Client: The target is bacterial 2-amino-4-deoxychorismate dehydrogenase: MKPVRVLGISGSPRRNGNTELLIREFMRGAEAGGHKTELIILAELKISPCTSCGSCQKTGKCIINDDMQLMHKKLLEVDCIVFASPIYFCGVSAQLKSFIDRCQTLWSRKYILKQELISPDKGKRSGYFISTAGNKDYNKVFEGAIFTVKAIFNTLDIKYTGELFFKDMEHKGDILKHPDALKMAFEAGTSLGM

The starting nanobody, numbered sequentially along its chain, is: QVQLQESGGGLVQAGDSLRLSCAASGRTSSIKVMGWFRQAPGKEREFVAASFLSTYYADSVKGRFTISRNNAKNTVYLQMNSLKPEDTAVYYCVASTNTSFYYGSPSSSNFYWGQGTQVTVSS

Computed backbone of the complex, before any changes:
Amino acid sequence: MKPVRVLGISGSPRRNGNTELLIREFMRGAEAGGHKTELIILAELKISPCTSCGSCQKTGKCIINDDMQLMHKKLLEVDCIVFASPIYFCGVSAQLKSFIDRCQTLWSRKYILKQELISPDKGKRSGYFISTAGNKDYNKVFEGAIFTVKAIFNTLDIKYTGELFFKDMEHKGDILKHPDALKMAFEAGTSLGM
Amino acid sequence: QVQLQESGGGLVQAGDSLRLSCAASGRTSSIKVMGWFRQAPGKEREFVAASFLSTYYADSVKGRFTISRNNAKNTVYLQMNSLKPEDTAVYYCVASTNTSFYYGSPSSSNFYWGQGTQVTVSS
């Protein structure tokens, strides 16, 4: 198995919540599987929402000078991207959505400016989505978030290759109601690239 | 594509055992996870057990149900001991080509589902 670079992006609004614990276990599993890992906690970054100014359609660069400036390069360089987010109102968190919307720059490079986003030397890239919802009974609670994540993966030329979802995780510490959840996240991480 | 065929359901009394089988056919080399969900009348499908690198169980069946897998036959089994009336449900075999598993309702296009087999446990 050839080692790959794995970028984890946690959209949890709070540190040490259920979703952050899950992505940390996934990334620990990926590292145990021999991969190089980096985890970004969006709540620790300053990333303003896209303002729809249109500048990136002309230049391929975002004019907002914040922590997002470092992230575009990271997104293009890695082999695997893992997004994690709790569900709010059938979607991803505001933190992750703001990050995703700031990828409008990459969308503009690809579709407006017709630039090659990914080096021709780069192999296939994969994507994984981890999410939690407090609701126990709503069948469609993840569908909106899945659609959002698939859309950004498509822009980044990333195949959506896996997902890990848990319901009934409303409060911090609820992961204990599902004692196998962290083990499953670790095993999913170890299976990357298999 | 993958096709799944369950067997082994039936009518039993509380305290009895049953063994369900599910054979996979088609493009089975891509299957990573096999497992079982169940659906009682008027309720949503719920997770029962899964076989991946480890085995996983819903709390309601731990200690009573055992999942096992014969990869050479592409078959997963569910041994159900000490059955209770609340175990009455249609049991569905599932297979996944990724690690999209342990979810209260199906949401991934990479899941394949069997037609289901009825298990009825009378008091």
């Amino acid at each position: 198995m050839k080692p790959v670079r794995v970028l984890g992006i946690s959209g949890s609004p709070r540190r040490n919540g259920n979703t952050e614990l899950l992505i940390r276990e996934f990334m620990r599993g990926a590292e145990a599987g021999g991969h190089k890992t980096e985890l970004i906690i969006l709540a620790e970054l300053k990333i303003s929402p896209c303002t729809s100014c249109g500048s990136c359609q002309k230049t391929g660069k975002c004019i907002i000078n914040d922590d997002m400036q470092l992230m575009h390069k990271k997104l293009l360089e890695v082999d695997c991207i893992v997004f994690a987010s709790p569900i709010y109102f059938c979607g991803v968190s505001a933190q992750l959505k703001s990050f995703i919307d700031r990828c409008q720059t990459l969308w503009s490079r690809k579709y407006i400016l017709k630039q090659e986003l990914i080096s021709p030397d780069k192999g296939k890239r994969s994507g994984y989505f981890i999410s939690t919802a407090g609701n126990k009974d709503y069948n469609k609670v993840f569908e909106g978030a899945i659609f959002t994540v698939k859309a950004i993966f498509n822009t980044l030329d990333i195949k959506y290759t896996g997902e890990l979802f848990f319901k009934d995780m409303e409060h911090k510490g609820d992961i204990l109601k599902h004692p196998d959840a962290l083990k499953m996240a670790f095993e999913a991480g170890t299976s990357l690239g298999m | 594509q993958v096709q799944l065929q369950e067997s082994g359901g039936g009518l039993v009394q509380a305290g009895d055992s049953l063994r369900l089988s599910c054979a996979a056919s088609g493009r089975t080399s891509s299957i990573k996870v096999m497992g079982w969900f169940r659906q009682a009348p008027g309720k949503e499908r719920e997770f029962v057990a899964a076989s991946f690198l480890s085995t996983y169980y819903a709390d309601s069946v731990k200690g009573r149900f055992t999942i096992s897998r014969n990869n050479a036959k592409n078959t997963v089994y569910l041994q159900m001991n000490s059955l209770k009336p609340e175990d009455t449900a249609v049991y569905y075999c599932v297979a996944s080509t990724n690690t999209s598993f342990y979810y209260g309702s199906p949401s991934s296009s990479n899941f394949y589902w069997g037609q289901g087999t009825q298990v009825t446990v009378s008091s």

Consultant: All structures and effects here come from computer predictions of the interface, not from measurements.

Client: With the binder substitutions Asp59 to Ser and Thr99 to Val, does it become less sticky toward the target?

Consultant: No, it is predicted to become much stickier, and this variant becomes the reference. In CDR3, Thr99 hydrogen-bonds to the target's Tyr128. The similarly sized but nonpolar Val99 instead nestles against Tyr128 and Ala188 and pairs its backbone with the target's Glu163. In CDR2, Asp59 only grazes the target's Lys177, whereas Ser59 hydrogen-bonds to His178. This step cannot divide the credit.

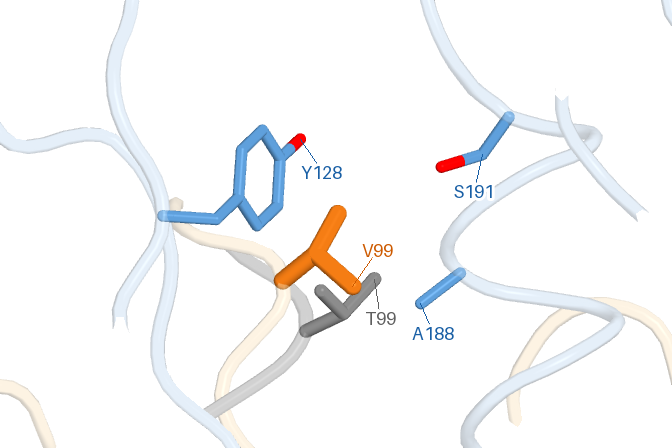
Thr99 to Val beside Tyr128, Ala188 and Ser191, with the old side chain gray, the new one orange and target residues blue. Throughout, dashed lines are the polar contacts of just the one model drawn; the discussion ignores those that don't recur across predictions.

Client: Describe how the variant with Tyr56 to Glu and Asn98 to Leu binds compared with the reference.

Consultant: It is predicted to bind far more weakly, with no reliable placement on the target. In the reference, Asn98 touches the target's Thr161, and Tyr56 in CDR2 covers its Asp180, Lys183, Met184 and Glu187. Replacing that ring with a negative charge near acidic residues is a plausible cause, though the substitutions come together.

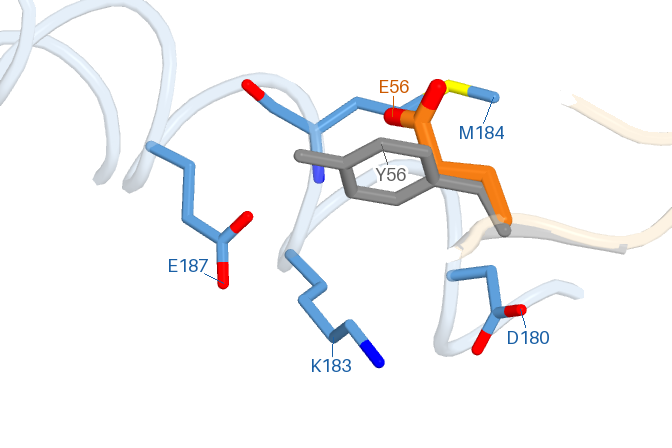
Tyr56 to Glu, laid onto the earlier pose, near the target's Asp180, Lys183, Met184 and Glu187.

Client: Rate Phe101 to Tyr with Ser107 to Thr: helps, hurts, or neutral?

Consultant: Hurts badly, by prediction. Tyr101 keeps the phenylalanine's backbone bonds to the target's Glu163 and Phe165 and its contact with Leu164 and Met184, adding a hydrogen bond to Glu187. Thr107 leans on the target's Glu143, which serine only brushes. But the binder's Phe47, Thr55 and Tyr57 lose interactions with the target's helix. The extra hydroxyl may disturb the fit, though neither substitution is isolated.

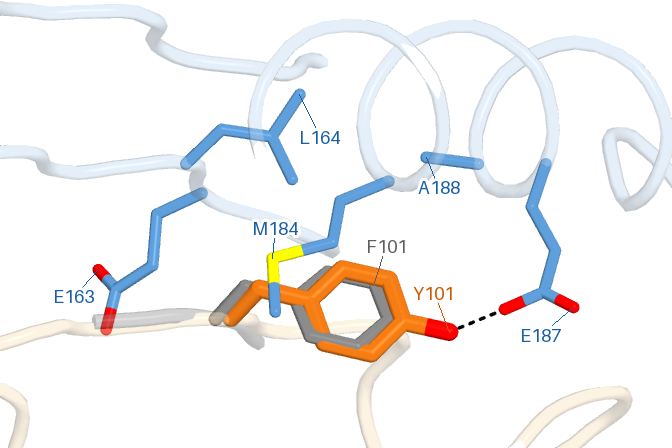
Phe101 to Tyr among the target's Leu164, Met184, Glu187 and Ala188.

Client: Is the Phe52 to Ser variant worse at binding than the reference?

Consultant: Yes, it is predicted to be far worse. Phe52 in CDR2 rests against the target's Ser191. Ser52 instead hydrogen-bonds to the target's Glu187, while the binder's Ser54 loses its bonds to that glutamate. A small polar group seems a poor replacement for the ring's bulk.

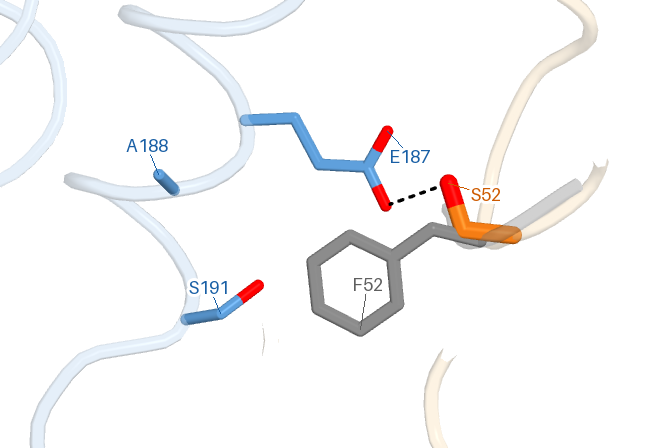
Phe52 to Ser beside the target's Glu187, Ala188 and Ser191.

Client: Would Ser59 to Asp help or hurt the interaction?

Consultant: Hurt, in the prediction, so Ser59 stays. Both side chains hydrogen-bond to the target's His178, and the contacts do not explain the drop.

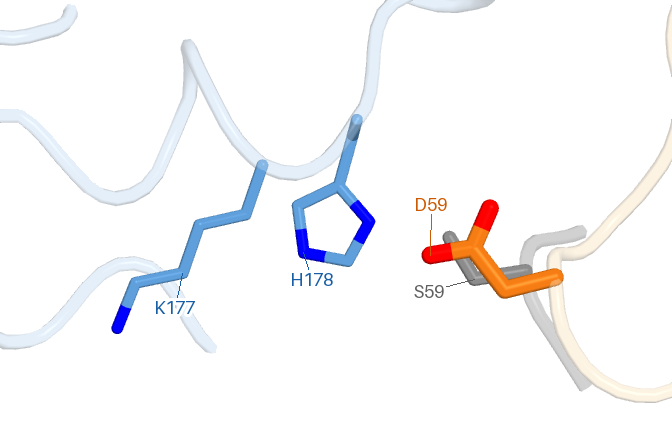
Ser59 to Asp near the target's Lys177 and His178.

Client: Tighter or looser binding after Phe52 to Tyr and Ser108 to Ile?

Consultant: Looser, as modelled. Tyr52 keeps its contact with the target's Ser191 and adds a hydrogen bond to it. Ser108 hardly reaches the target's Glu163, whereas Ile108 meets Glu143, Ile146 and Phe147. The binder's Leu53 and Ser54 lose interactions with the target's Glu187, which may outweigh those gains. Either substitution could be responsible.

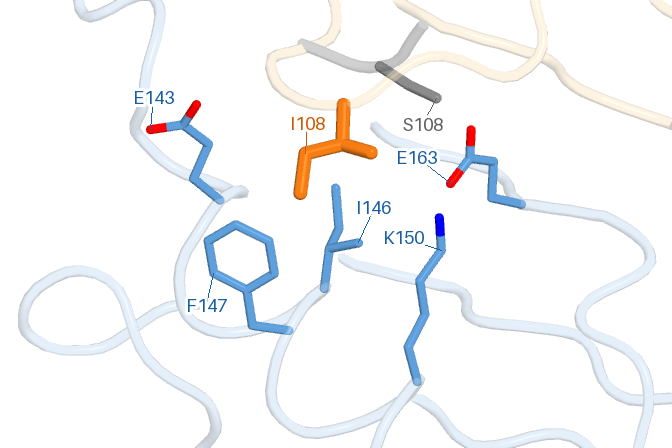
Ser108 to Ile near the target's Glu143, Ile146 and Phe147.

Client: With Tyr56 to Phe, does the binder become less sticky?

Consultant: No, it is predicted to become stickier, and this is the new reference. Removing the hydroxyl gives up a hydrogen bond to the target's Glu187 and contact with Asp180, but the ring still covers Lys183, Met184 and Glu187. The binder's Phe52 and Leu53 also gain interactions with Glu187. The ring appears to be what matters, since even charged side chains offer nonpolar stems to lie against.

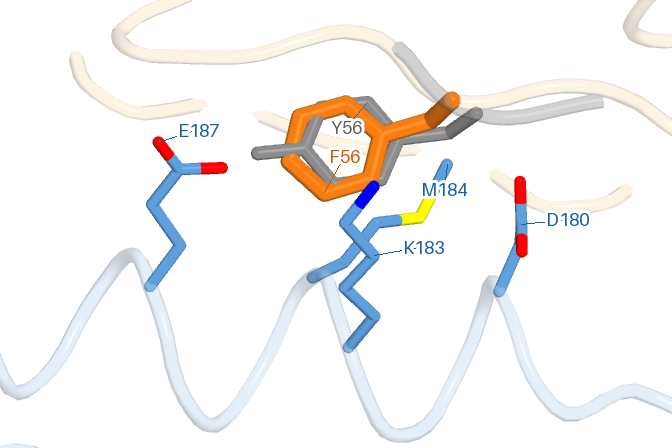
Tyr56 to Phe beside the target's Asp180, Lys183, Met184 and Glu187.

Client: Describe how Ser59 to Asp binds compared with this reference.

Consultant: It is predicted to bind about as the reference does, so Ser59 remains. Serine now only skims the target's Lys177 and His178, while aspartate hydrogen-bonds to His178. Elsewhere, the binder's Ser105 loses its bond to the target's Asn139. The effect at position 59 seems to depend on the surrounding design.

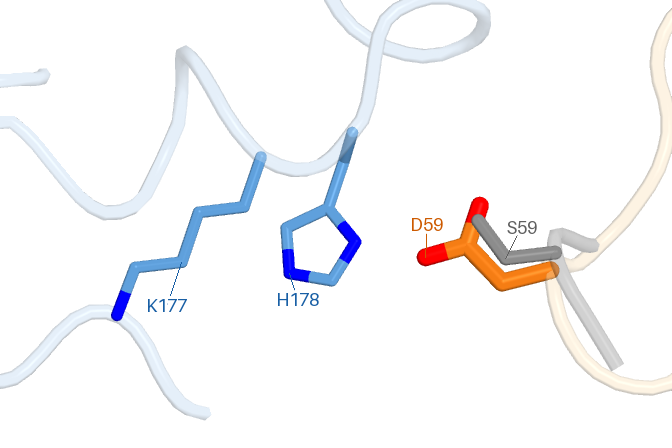
Ser59 to Asp with the target's Lys177 and His178.

Client: Rate Asn98 to Leu alone: helps, hurts, or neutral?

Consultant: Helps, by prediction, and Leu98 joins the reference. Asparagine touches the target's Thr161, while leucine reaches Tyr160 as well, probably burying more nonpolar surface. This also points toward Glu56 as the trouble in the earlier pairing.

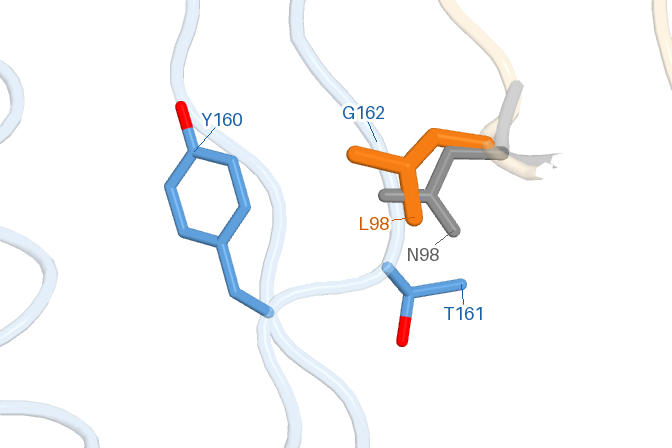
Asn98 to Leu beside the target's Tyr160, Thr161 and Gly162.

Client: Is the Thr97 to Leu variant worse at binding?

Consultant: No, it is predicted to be about equivalent, and Thr97 stays. Neither side chain makes lasting contact with the target, so the added nonpolar surface presumably has nothing there to cover.

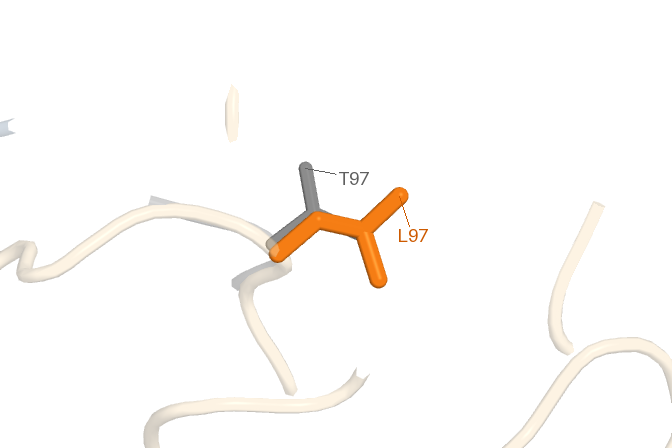
Thr97 to Leu, with no target residue close enough to draw.

Client: Would Ser59 to Asp with Pro106 to Ala help or hurt?

Consultant: Help, in the prediction, and both enter the reference. Asp59 again turns a glancing contact into a hydrogen bond with the target's His178. Pro106 has no stable contact, whereas Ala106 sits against the target's Phe165 and Lys167. The binder's framework Glu44 gains a salt bridge to Lys167, and its Ser100 engages the target's Glu163. Removing proline's backbone constraint may let CDR3 settle closer, but alanine is not tested alone.

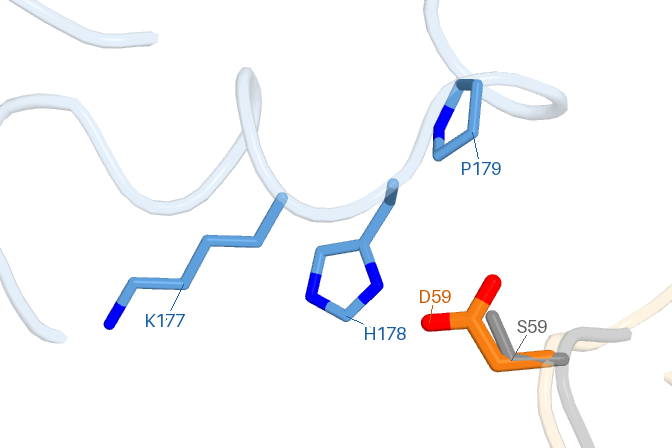
Ser59 to Asp near the target's Lys177, His178 and Pro179.

Client: Tighter or looser binding after Leu98 to Ser?

Consultant: Looser, as modelled. Leucine lies against the target's Tyr160 and Thr161, while serine scarcely reaches Thr161 and Gly162. The neighboring Val99 also loses contact with the target's Tyr128 and its backbone bond to Thr161. As with asparagine, a polar side chain seems to serve this spot less well.

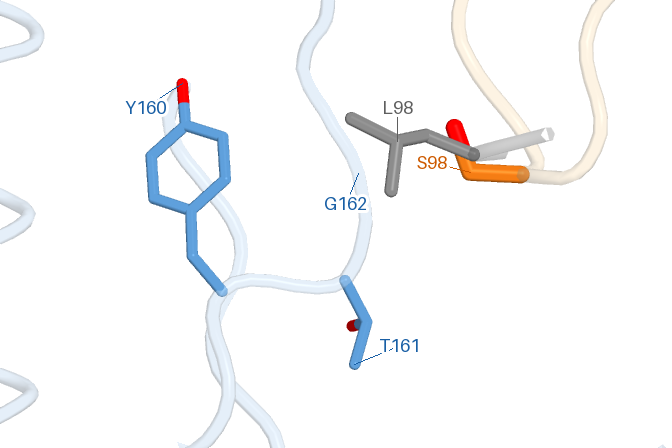
Leu98 to Ser beside the target's Tyr160, Thr161 and Gly162.

Client: With Tyr102 to Val, does the binder become less sticky?

Consultant: No, it is predicted to be about equally sticky, and Tyr102 stays. Tyrosine hydrogen-bonds to the target's Glu163 and touches Phe165. Valine keeps only the Phe165 contact, suggesting that the hydrogen bond is dispensable or offset by rearrangements nearby.

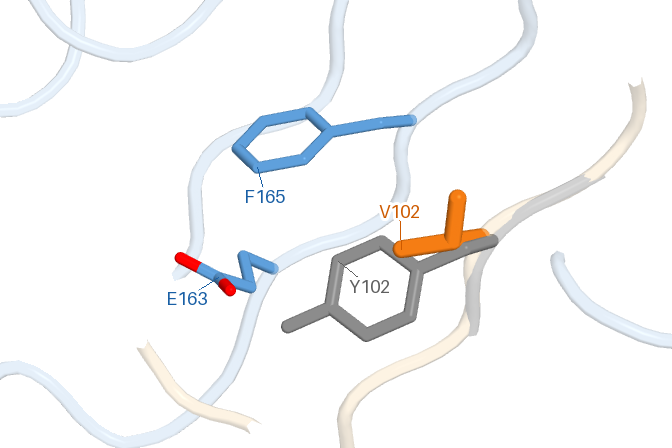
Tyr102 to Val near the target's Glu163 and Phe165.

Client: Describe how the Gly104 to Asp variant binds compared with the reference.

Consultant: It is predicted to bind far more weakly. Gly104 lies just within reach of the target's Lys167 and Asp168. With aspartate, which only grazes the target's Asn139, the binder shifts and its Glu44 loses the salt bridge to Lys167. The loop may need glycine's flexibility, or may not tolerate a negative charge near Asp168.

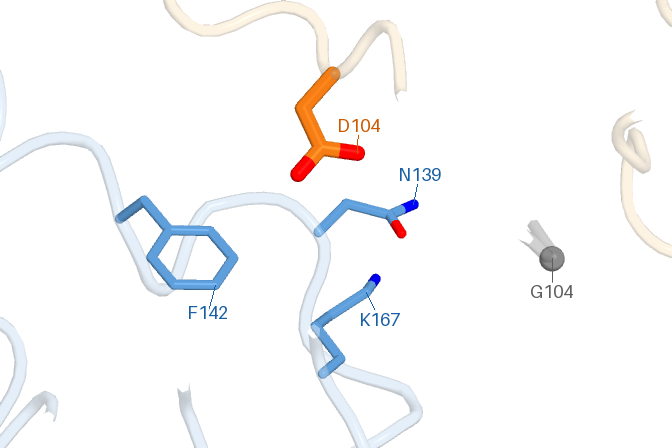
Gly104 to Asp, with the old binder laid onto the new pose, near the target's Asn139, Phe142 and Lys167.

Client: Rate Ser100 to Tyr with Asn110 to Lys: helps, hurts, or neutral?

Consultant: Hurts badly, by prediction. Ser100 hydrogen-bonds to the backbone of the target's Glu163, and Asn110 also bonds to that residue. Both replacements still touch it but lose those bonds. Tyr100 additionally reaches the target's Leu164, while Lys110 brings a positive charge close to its Lys150. Crowding and repulsion could each contribute.

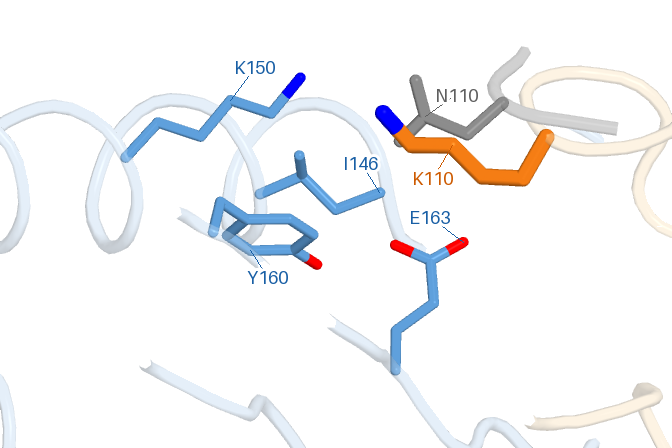
Asn110 to Lys near the target's Ile146, Lys150, Tyr160 and Glu163.

Client: Is the variant with Asp59 to Tyr and Tyr103 to Glu worse at binding?

Consultant: Yes, it is predicted to be far worse. Tyr59 trades the hydrogen bond to the target's His178 for contact with Pro179. Tyr103 sits among the target's Phe166, Met169, His178, Ala181 and Met184. Glu103 hydrogen-bonds to His178 but loses the methionines, the alanine and a backbone bond to Lys167. A charge in this largely nonpolar pocket is the likelier cause, though it is not isolated.

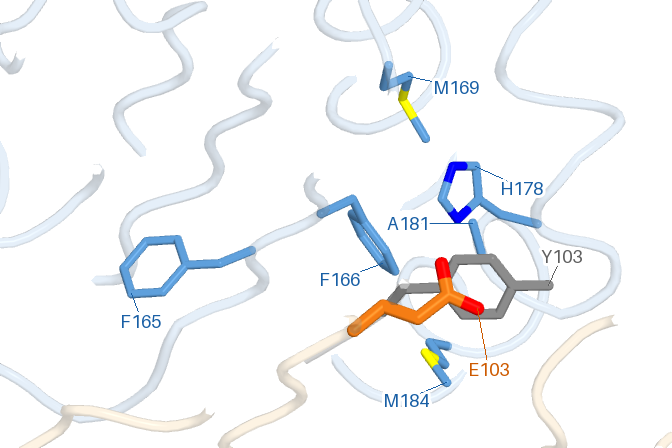
Tyr103 to Glu among the target's Phe166, Met169, His178, Ala181 and Met184.

Client: Would Ser105 to Thr help or hurt?

Consultant: Neither, really, in the prediction, so Ser105 stays. Both residues hydrogen-bond to the target's Lys167 and Asp168. Threonine's extra methyl adds contact with Asp168, apparently to little effect.

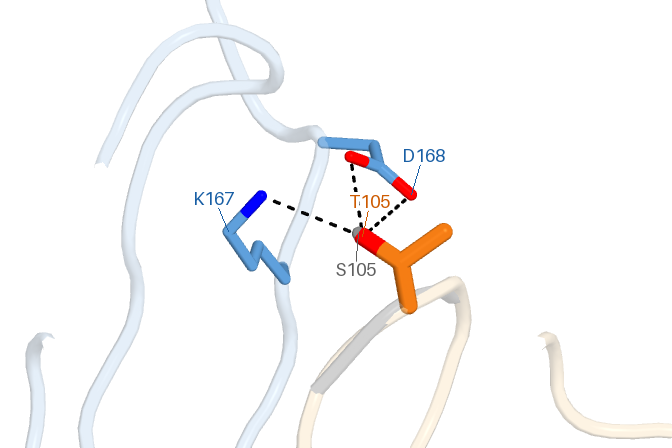
Ser105 to Thr beside the target's Lys167 and Asp168.

Client: Tighter or looser binding after Phe56 to His and Leu98 to Ile?

Consultant: Much looser, as modelled, and the pose shifts. His56 still touches the target's Lys183 and Met184 but hydrogen-bonds to Glu187 instead of lying against it. Ile98 keeps leucine's contacts with the target's Tyr160 and Thr161 and adds Gly162 and Glu163. The binder's Glu44 loses its salt bridge. Either the more polar ring or isoleucine's branching near the backbone could be responsible.

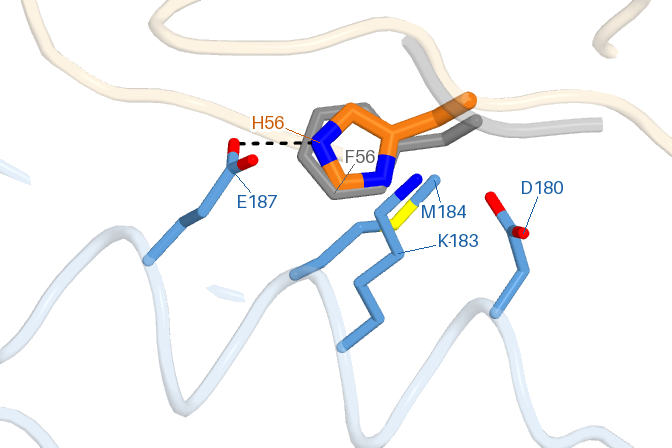
Phe56 to His near the target's Asp180, Lys183, Met184 and Glu187.

Client: Which design comes out best?

Consultant: The reference established by Ser59 to Asp with Pro106 to Ala. It differs from the start by Phe56, Leu98, Val99 and Ala106, and is predicted to bind far better, with a confidently modelled interface.

Its sequence is: QVQLQESGGGLVQAGDSLRLSCAASGRTSSIKVMGWFRQAPGKEREFVAASFLSTFYADSVKGRFTISRNNAKNTVYLQMNSLKPEDTAVYYCVASTLVSFYYGSASSSNFYWGQGTQVTVSS

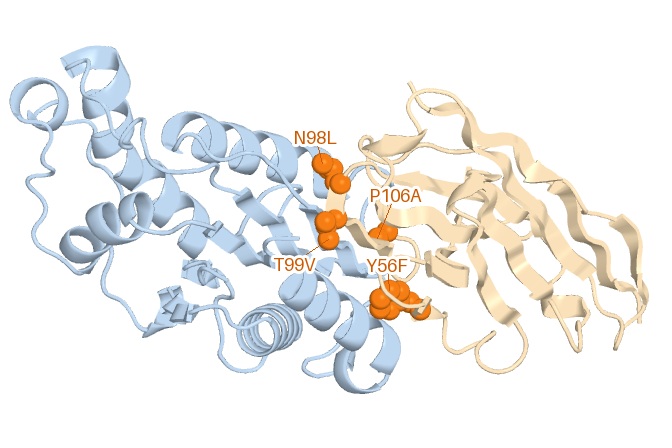
The final complex, with the target pale blue, the binder pale orange and side chains that differ from the start as orange spheres.

Client: What does this target want from a binder?

Consultant: The predictions favor a CDR3 whose backbone, at Val99, Phe101 and Tyr103, pairs with the target's strand from Thr161 to Lys167. Along it, they favor nonpolar Leu98 and Val99, with the rings of Phe101 and Tyr103 reaching toward the target's Met184. The best design also keeps Gly104, has a small Ala106, and uses Ser100 and Asn110 to hydrogen-bond to the target's Glu163. In CDR2, Phe52 and Phe56 are favored against the target's helix from Lys183 to Ser191.

Binder positions 97, 102 and 105 tolerate the substitutions tried, while the choice at 59 depends on context. The predictions argue against serine at 52 or 98 and aspartate at 104 and, less certainly because those changes come in pairs, against acids at 56 or 103 and lysine at 110. An added hydrogen bond seldom appears to make up for lost nonpolar contact.